Biochemist: A glutamate on one strand of a type 1 fimbrial protein from Burkholderiales stands out at this site, a negative charge amid mostly small or polar residues. That protein is our target, and the binder is a nanobody.

The target sequence is: MKKAILSIVALSALGFSIASHAAPTVGATGMINFNGSINADSCVVHGNGASSAGGSVLNYPMGSVSVNALGTEAAPATAASGVATTLPVALNLQLECATGTSVELKLTPTVTVGKGIGVSGGAQNVQIMLMQGSTALDFAGGPVTLEAPLSGGQASVGLNAYYTLQAAKNVADVVTGDANGSVAYVLSYN

The starting nanobody is: QVQLQESGGGLVQPGGSLRLSCAASGRTDGINSMSWFRQAPGKEREFVAVAFWKTGSTFYADSVQGRFTVSRDDAKNTVYLQMNSLKPEDTAVYYCAIVIKRSPITLRRYWGQGTQVTVSS

Predicted complex (target, then binder):
């Protein structure tokens, strides 16, 4: 009896001791970014910026826009203030593909705000809205895909970009500053 | 491969005109389009105009619409850019580009060396 009790207690004491692991001390943390692209050379986009088949970065300067010329999320082309004209920046993209009968242009904002494209650089309570004709693109449900027919290997996608107020904001809410936005695109053919 | 040679650049006064040429040589069968781009100092290269070979259609950047005309001579594999009513902001190196269909599913774009256009005010 006395020997079995001592053995059980000794094993129990050793069994419950989980040795602390020697952990290294954190000296620094950071990020490593890998930037690049893999392109299929099946399509070419004619637009502003560095040009390669299927992978160009396109750049459309929005200019300096008065707070009074801002549209709304519901009506991007109509100034919310009522005192100035809202003017677009046109993205008249000319596309060509080696084969197929149609293209799809899938657009994904880097940052989405309501229906619009979020901006950075200091401005607040504003966004970028894209319109195709009279239809505003709605990014609230995720990426937007635009279709166009290929005729003779060519297609056109026409878009207009506007600075607008964010949803439920007024002209008085605007903080002025830089307003830079971005949209990833994937061009596919059928 | 394909080589592009631009010519016709130079110095011109505001309101003046220039005509650029781009001759393609080498393996040029399967031309899909020929186009013009430009790059001003400190700016990114921008699209100017394109001529599509199969349809014959042409398209222009808004900044040059009504002032510039792209045309072609198929016998010489040459594209032209007629630039009228030139402005100081048209000052740039102008690049020709050609898009060639290399296979049923592959397009390749080739670039020229560029020609300087200077519009002095």
């Amino acid at each position: 009896m006395k020997k079995a009790i001592l053995s059980i207690v000794a094993l129990s004491a050793l069994g419950f001791s989980i040795a602390s692991h020697a952990a290294p001390t954190v000296g620094a943390t950071g990020m490593i970014n890998f930037n690049g692209s893999i392109n299929a050379d099946s399509c070419v986009v004619h637009g502003n910026g560095a040009s390669s088949a299927g992978g160009s970065v396109l750049n459309y300067p929005m200019g300096s826009v008065s707070v009074n010329a801002l549209g709304t999320e519901a009506a991007p082309a109509t100034a919310a203030s009522g005192v100035a004209t809202t003017l677009p920046v046109a993205l008249n993209l000319q596309l060509e593909c080696a084969t197929g009968t149609s293209v799809e242009l899938k657009l994904t904002p880097t940052v989405t705000v309501g229906k619009g494209i979020g901006v950075s650089g200091g401005a607040q309570n504003v966004q970028i809205m894209l319109m195709q004709g009279s239809t505003a693109l709605d990014f609230a449900g995720g990426p937007v895909t635009l279709e166009a027919p290929l005729s003779g290997g060519q297609a056109s996608v026409g878009l207009n970009a506007y600075y607008t107020l964010q949803a439920a904001k007024n002209v008085a809410d605007v903080v002025t500053g830089d307003a830079n936005g971005s949209v990833a695109y994937v061009l596919s053919y059928n | 491969q394909v080589q592009l040679q631009e010519s016709g650049g130079g110095l011109v006064q505001p309101g003046g005109s220039l005509r650029l040429s781009c001759a393609a040589s080498g393996r040029t069968d399967g031309i899909n389009s020929m186009s013009w781009f430009r790059q001003a100092p400190g700016k990114e290269r921008e699209f100017v105009a394109v001529a599509f070979w199969k349809t014959g259609s042409t398209f222009y950047a808004d900044s040059v619409q009504g002032r510039f005309t792209v045309s072609r001579d198929d016998a010489k594999n040459t594209v032209y850019l007629q630039m009228n009513s030139l402005k100081p902001e048209d000052t740039a190196v102008y690049y020709c580009a050609i898009v060639i269909k290399r296979s049923p599913i592959t397009l390749r774009r080739y670039w020229g060396q560029g020609t300087q256009v200077t519009v002095s005010s």

What holds them together?

Structural biologist: Every structure and outcome here is predicted, and none has been tested experimentally. Numbering runs sequentially along each chain, not by an antibody scheme. The glutamate, target Glu96, hydrogen-bonds with Asn32 and Ser33 in the nanobody's CDR1 loop. CDR2 meets target His46, Gln94 and Gln154, while CDR3 lies across target Asp41 to Val45 and Glu96 to Ala98. This design is the baseline until something beats it.

Biochemist: What do F52Y in CDR2 and I105H in CDR3 do?

Structural biologist: Predicted binding is essentially unchanged. Tyr52 rests against target Glu96 and Gln154, as phenylalanine does. His105 keeps the backbone hydrogen bond to target Ser42 and adds a bond to target Tyr189, but without net benefit, so the baseline stays.

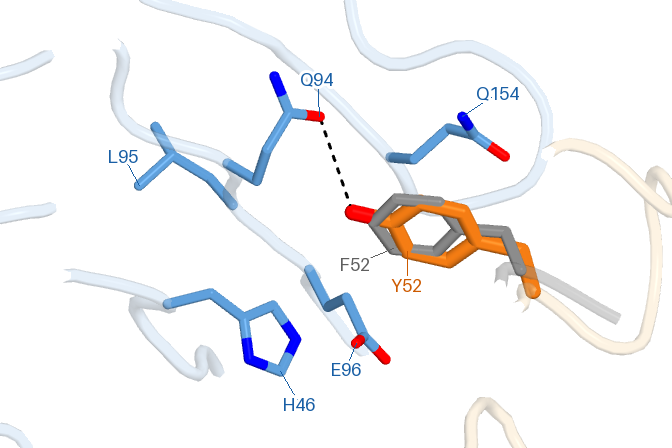
F52Y near target His46, Gln94, Glu96 and Gln154, with the old side chain gray, the new one orange and target residues blue. The close-ups each come from a single predicted structure, whose polar contacts are dashed; the text follows the consensus of the predictions, so the two can differ.

Biochemist: How about F59I in CDR2 with R109K in CDR3?

Structural biologist: The pair is inferior by the score. In the baseline, Phe59 lies against target Gln94 and Arg109 hydrogen-bonds to the backbone of target Val45. The variant has no reliable pose, so losing the ring or the guanidinium group is only a possible cause.

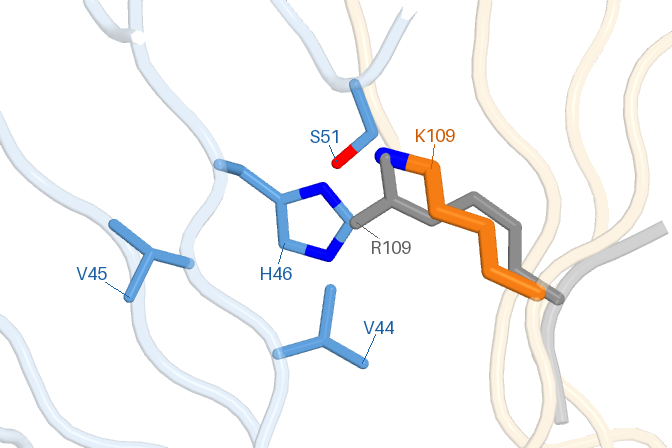
R109K beside target Val44, Val45, His46 and Ser51.

Biochemist: And T106A, L107Y and R109L, all in CDR3?

Structural biologist: Predicted binding is sharply reduced, and the nanobody cannot be placed with confidence. Thr106 only grazes the target, but Leu107 nestles among target Ser42, Val44, Glu96, Cys97 and Ala98 and makes a backbone bond with target Asp41. Tyrosine may not fit there, and leucine at 109 has no side-chain hydrogen-bond donor.

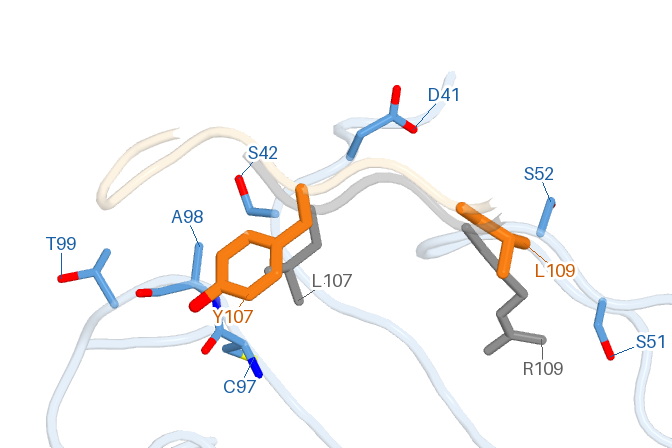
L107Y and R109L overlaid on the baseline pose, near target Asp41, Ser42, Ser51 and Ala98.

Biochemist: What if L107Y comes with V50L and S57P in CDR2?

Structural biologist: That is predicted to be strongly deleterious, with no dependable pose. Val50 normally touches target His46, and Ser57 hydrogen-bonds to target Gln154. Proline removes the hydroxyl and constrains the backbone, so the tyrosine need not be solely responsible.

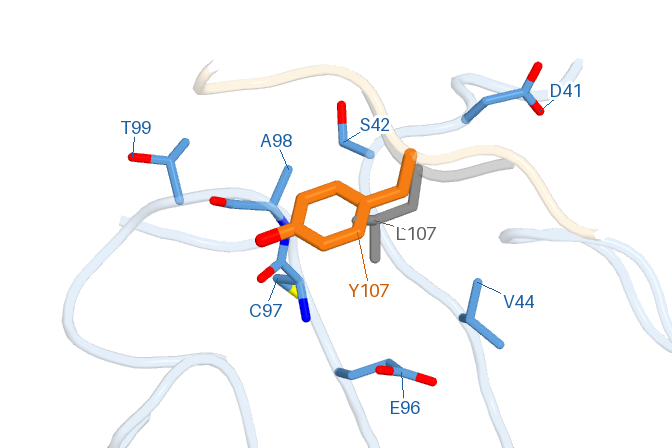
L107Y overlaid on the baseline pose, among target Ser42, Val44, Glu96 and Ala98.

Biochemist: Suppose CDR3 takes two tyrosines, L107Y and R109Y?

Structural biologist: The result is far inferior by the score, and its placement is uncertain. Stiff rings may suit neither the leucine's niche nor the arginine's reach to the backbone of target Val45.

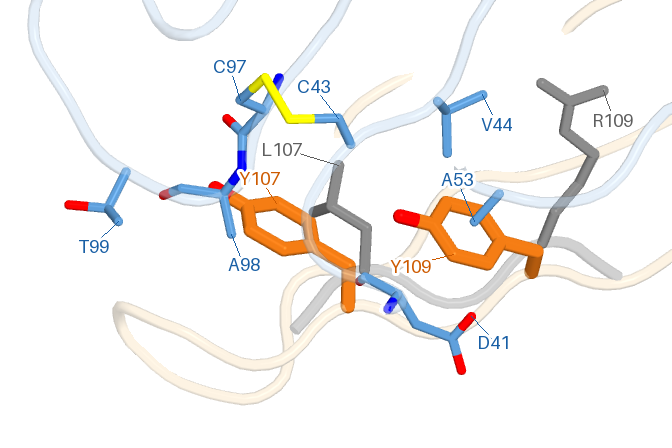
L107Y and R109Y overlaid on the baseline pose, near target Val44, Ala53 and Cys97.

Biochemist: How does CDR3 take S103I, L107E and R109L?

Structural biologist: Predicted binding is greatly reduced, leaving no trustworthy complex. Ser103 merely brushes target Ala98. More plausibly, glutamate at 107 puts unwelcome negative charge near target Asp41 and Glu96, while the positive Arg109 disappears.

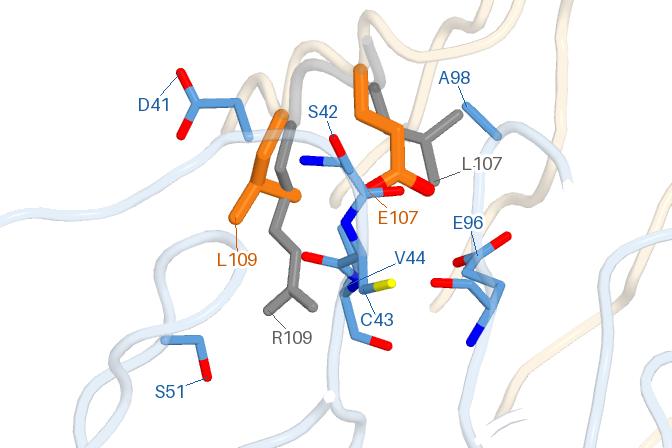
L107E and R109L overlaid on the baseline pose, near target Asp41, Val44, Ser51 and Glu96.

Biochemist: What about V99I, I105K and R109Y in the same loop?

Structural biologist: Together they are predicted to be highly deleterious, and no clear pose emerges. Val99 sits against target Val44 and Glu96, where isoleucine could be cramped. Lysine could in principle keep Ile105's backbone bond, and Arg109 is replaced again, so the cause stays open.

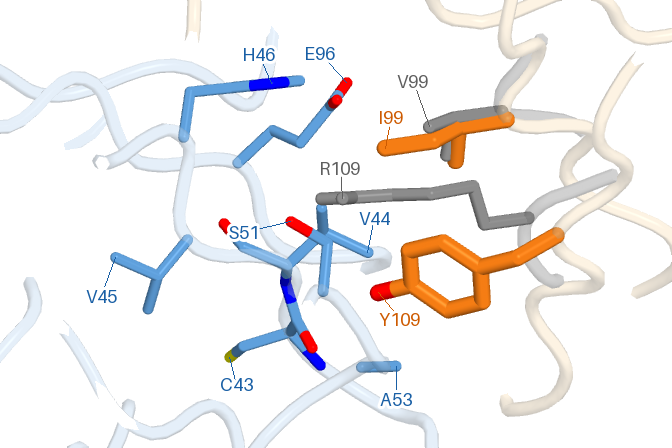
R109Y and V99I overlaid on the baseline pose, near target Val44, Val45 and Glu96.

Biochemist: What happens with S33H in CDR1, plus S103Y and I105P in CDR3?

Structural biologist: Predicted binding is heavily reduced, with the pose unresolved. Histidine may be too large to reproduce Ser33's bond to target Glu96. Proline lacks an amide hydrogen and could disturb the backbone bond to target Ser42, while tyrosine adds bulk near target Ala98.

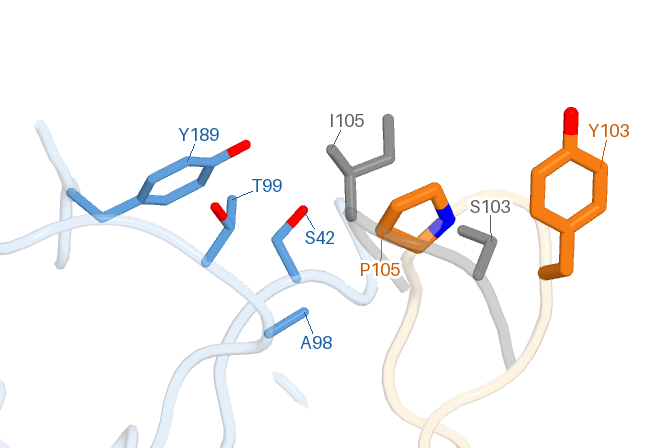
I105P and S103Y overlaid on the baseline pose, near target Ser42, Ala98 and Tyr189.

Biochemist: And T55I in CDR2 with K101T and L107Q in CDR3?

Structural biologist: By the score that variant is much inferior, and it finds no convincing position. Isoleucine cannot make Thr55's hydrogen bond to target Gln154, threonine is probably too short for Lys101's bond to the backbone of target Ala98, and glutamine makes position 107 polar. Any of these could matter.

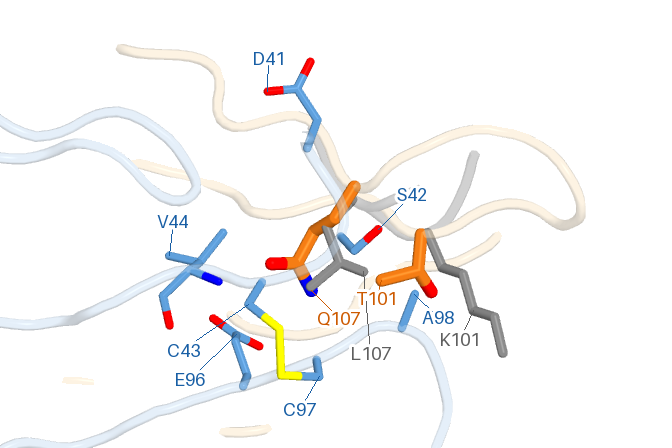
L107Q and K101T overlaid on the baseline pose, near target Val44, Glu96 and Ala98.

Biochemist: What do two leucines in CDR2 do, F52L and T55L?

Structural biologist: They are predicted to be very deleterious, giving no reliable arrangement. Both original residues meet target Gln154, one with a flat ring and the other with a hydrogen bond. Leucine offers neither, which may explain the loss.

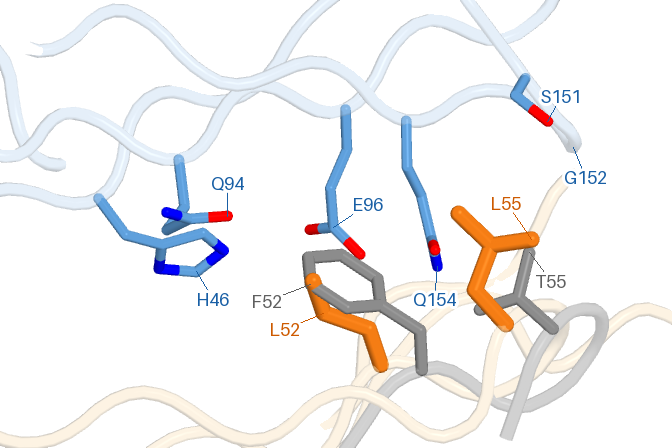
F52L and T55L near target His46, Glu96, Gly152 and Gln154.

Biochemist: How do S35T in CDR1 and S103G in CDR3 fare?

Structural biologist: They are predicted to be about neutral, and are not kept. Thr35 skims target His46 just as serine does, and Gly103 gives up a faint contact with target Ala98. Both positions seem peripheral enough to tolerate these small changes.

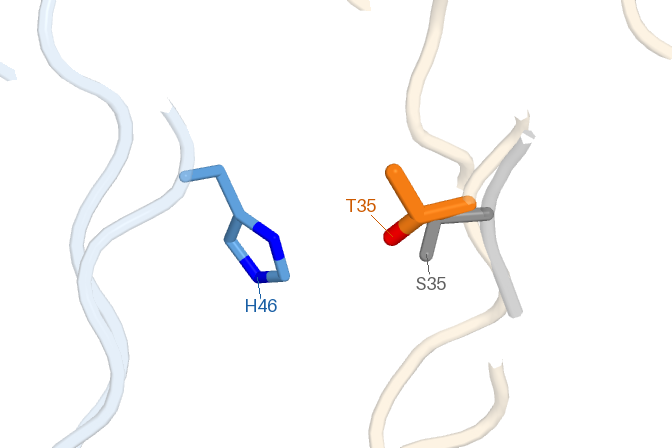
S35T beside target His46.

Biochemist: What about I105L and R109V in CDR3?

Structural biologist: Predicted binding is steeply reduced, without a credible pose. Swapping isoleucine for leucine looks mild, whereas valine cannot supply the arginine's bond to target Val45. Every trial replacing Arg109 has been inferior, though always with other substitutions present.

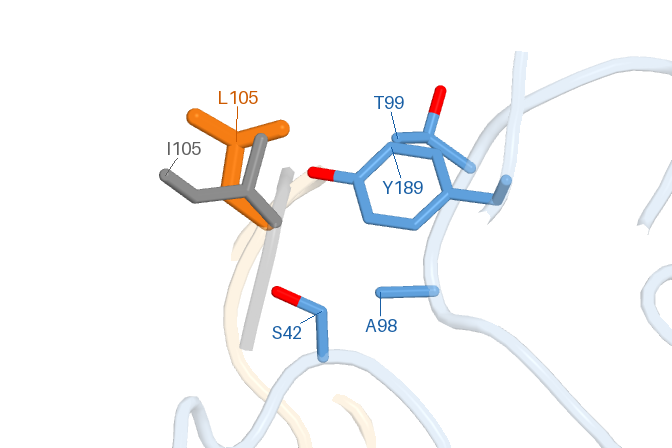
I105L overlaid on the baseline pose, near target Ser42, Ala98, Thr99 and Tyr189.

Biochemist: And P104S with I105Q, also in CDR3?

Structural biologist: Predicted binding is improved, and this becomes the baseline. Local contacts do not explain why: Ser104 grazes target Ala98 and Thr99 as proline does, and Gln105 keeps the backbone bond to target Ser42. The whole pose shifts, however. In the framework, Arg45 trades its backbone bond with target Gly49 for one with target Ala53, Phe37 settles against that alanine, and contacts with target Gly47 and Asn48 loosen. Removing proline may let the loop relax, but neither substitution is isolated.

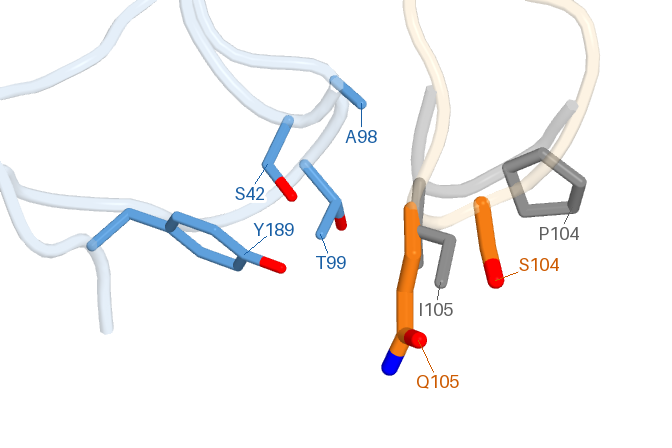
I105Q and P104S near target Ser42, Ala98, Thr99 and Tyr189.

Biochemist: From there, what do K54R in CDR2 and S104E and Q105H in CDR3 do?

Structural biologist: The variant is superior by the score, and all three are carried forward. Arg54 rests on target Gly152 as lysine does. The longer Glu104 now lies against target Thr99, and His105 adds a hydrogen bond to target Tyr189 while keeping the one to target Ser42. Nanobody Val99 gains contact with target Glu96, although Arg109 loses a bond to the backbone of target Ala53. Histidine brings no net gain in the first trial, so it cannot simply take the credit.

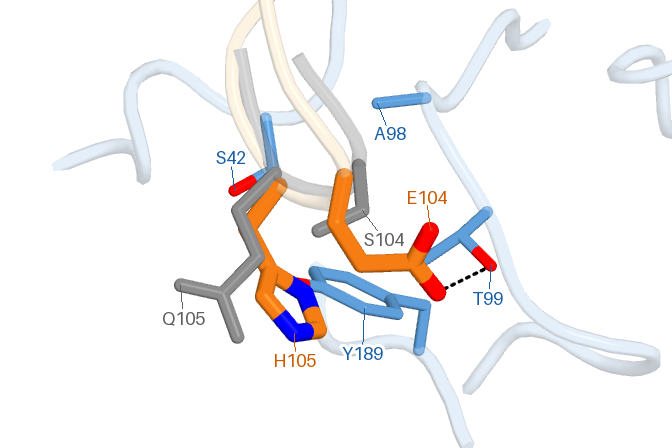
Q105H and S104E near target Ser42, Ala98, Thr99 and Tyr189.

Biochemist: What follows from E104P and L107F in CDR3?

Structural biologist: Predicted binding is severely reduced, and the pose becomes uncertain. Proline replaces the glutamate touching target Thr99, though the starting design accommodates it. Phenylalanine may be the larger problem, crowding the place Leu107 now fills beside target Ser42, Cys43, Cys97 and Ala98.

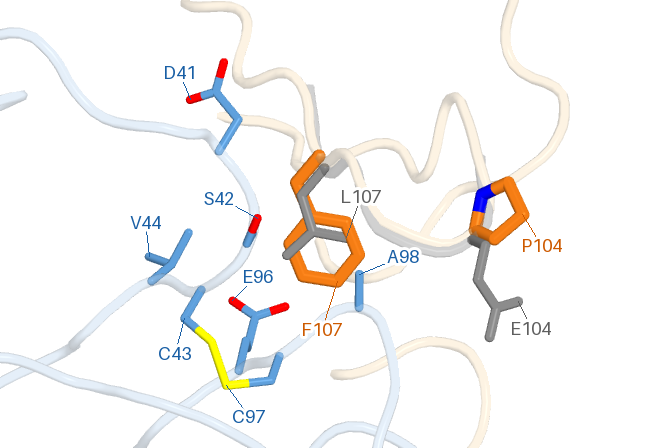
L107F and E104P overlaid on the baseline pose, near target Ser42, Cys43, Cys97 and Ala98.

Biochemist: How about F52T and R54T in CDR2?

Structural biologist: This pair is predicted to be strongly deleterious. Phe52 spans target His46, Gln94, Glu96 and Gln154, but the smaller threonine reaches only Gln154. Thr54 gains a hydrogen bond to the backbone of target Gly152, yet the pose moves, and nanobody Val50 loses target His46 while Thr55 loses its bond to target Gln154. The ring probably helps seat this loop.

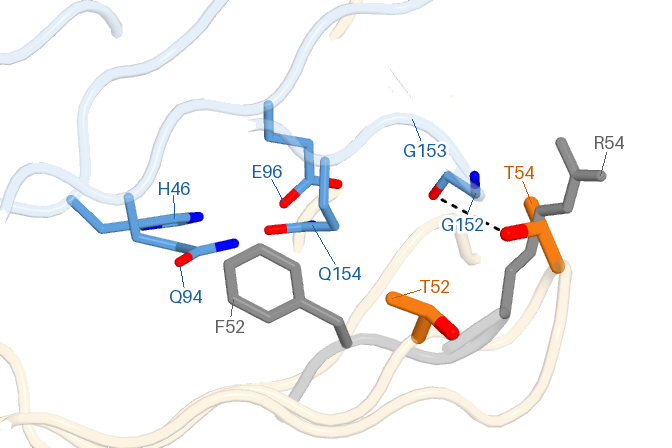
F52T and R54T near target His46, Gln94, Glu96, Gly152 and Gln154.

Biochemist: And R54H in CDR2 with E104T and H105N in CDR3?

Structural biologist: It is inferior by the score. His54 still touches target Gly152, and Asn105 preserves the bonds to target Ser42 and Tyr189. The visible difference is that Thr104 only brushes target Thr99, which may contribute, though the other substitutions could too.

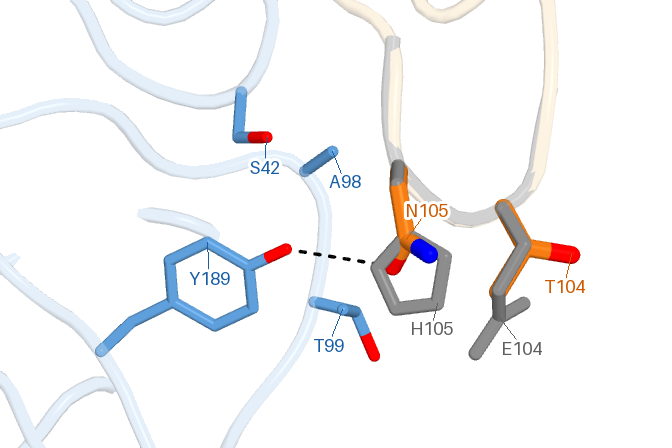
H105N and E104T near target Ser42, Ala98, Thr99 and Tyr189.

Biochemist: Which design is best overall?

Structural biologist: The one carrying K54R, P104E and I105H relative to the start. Its predicted binding is greatly improved, although the interface is modelled with only moderate confidence.

Its sequence is: QVQLQESGGGLVQPGGSLRLSCAASGRTDGINSMSWFRQAPGKEREFVAVAFWRTGSTFYADSVQGRFTVSRDDAKNTVYLQMNSLKPEDTAVYYCAIVIKRSEHTLRRYWGQGTQVTVSS

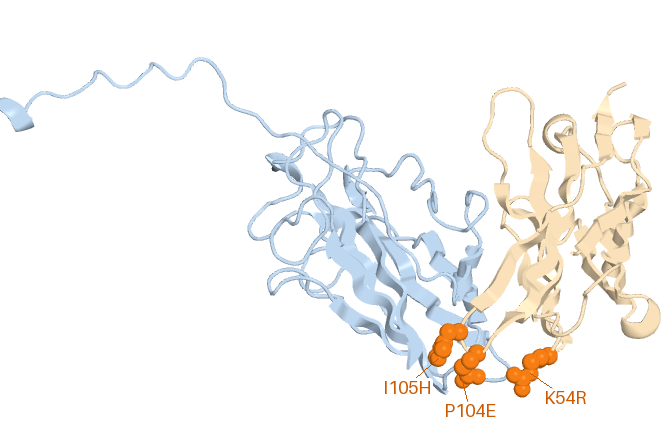
The final complex, with the target pale blue, the nanobody pale orange and side chains changed from the start as orange spheres.

Biochemist: So what does this target want from a binder?

Structural biologist: Since substitutions always come in groups, the preferences are inferences. The predictions favor small hydrogen-bonding side chains at nanobody positions 32 and 33 for target Glu96, and at 55 and 57 for target Gln154. They favor aromatic rings at 52 and 59 over target His46 and Gln94, compact valines at 50 and 99, and lysine at 101 reaching target Ala98. The framework contributes too, with Phe37, Arg45 and Trp111 meeting target Ala53, and Asp62 meeting target Asn48.

In CDR3, they favor leucine at 107, with glutamate at 104 against target Thr99 and histidine at 105 toward target Tyr189, a combination seen at its best alongside Arg54. Arg109 is worth retaining, although it has no steady contact in the best design. What the predictions discourage is an aromatic, polar or acidic residue at 107, losing the ring at 52, and replacing the hydroxyls that face target Gln154 with nonpolar groups.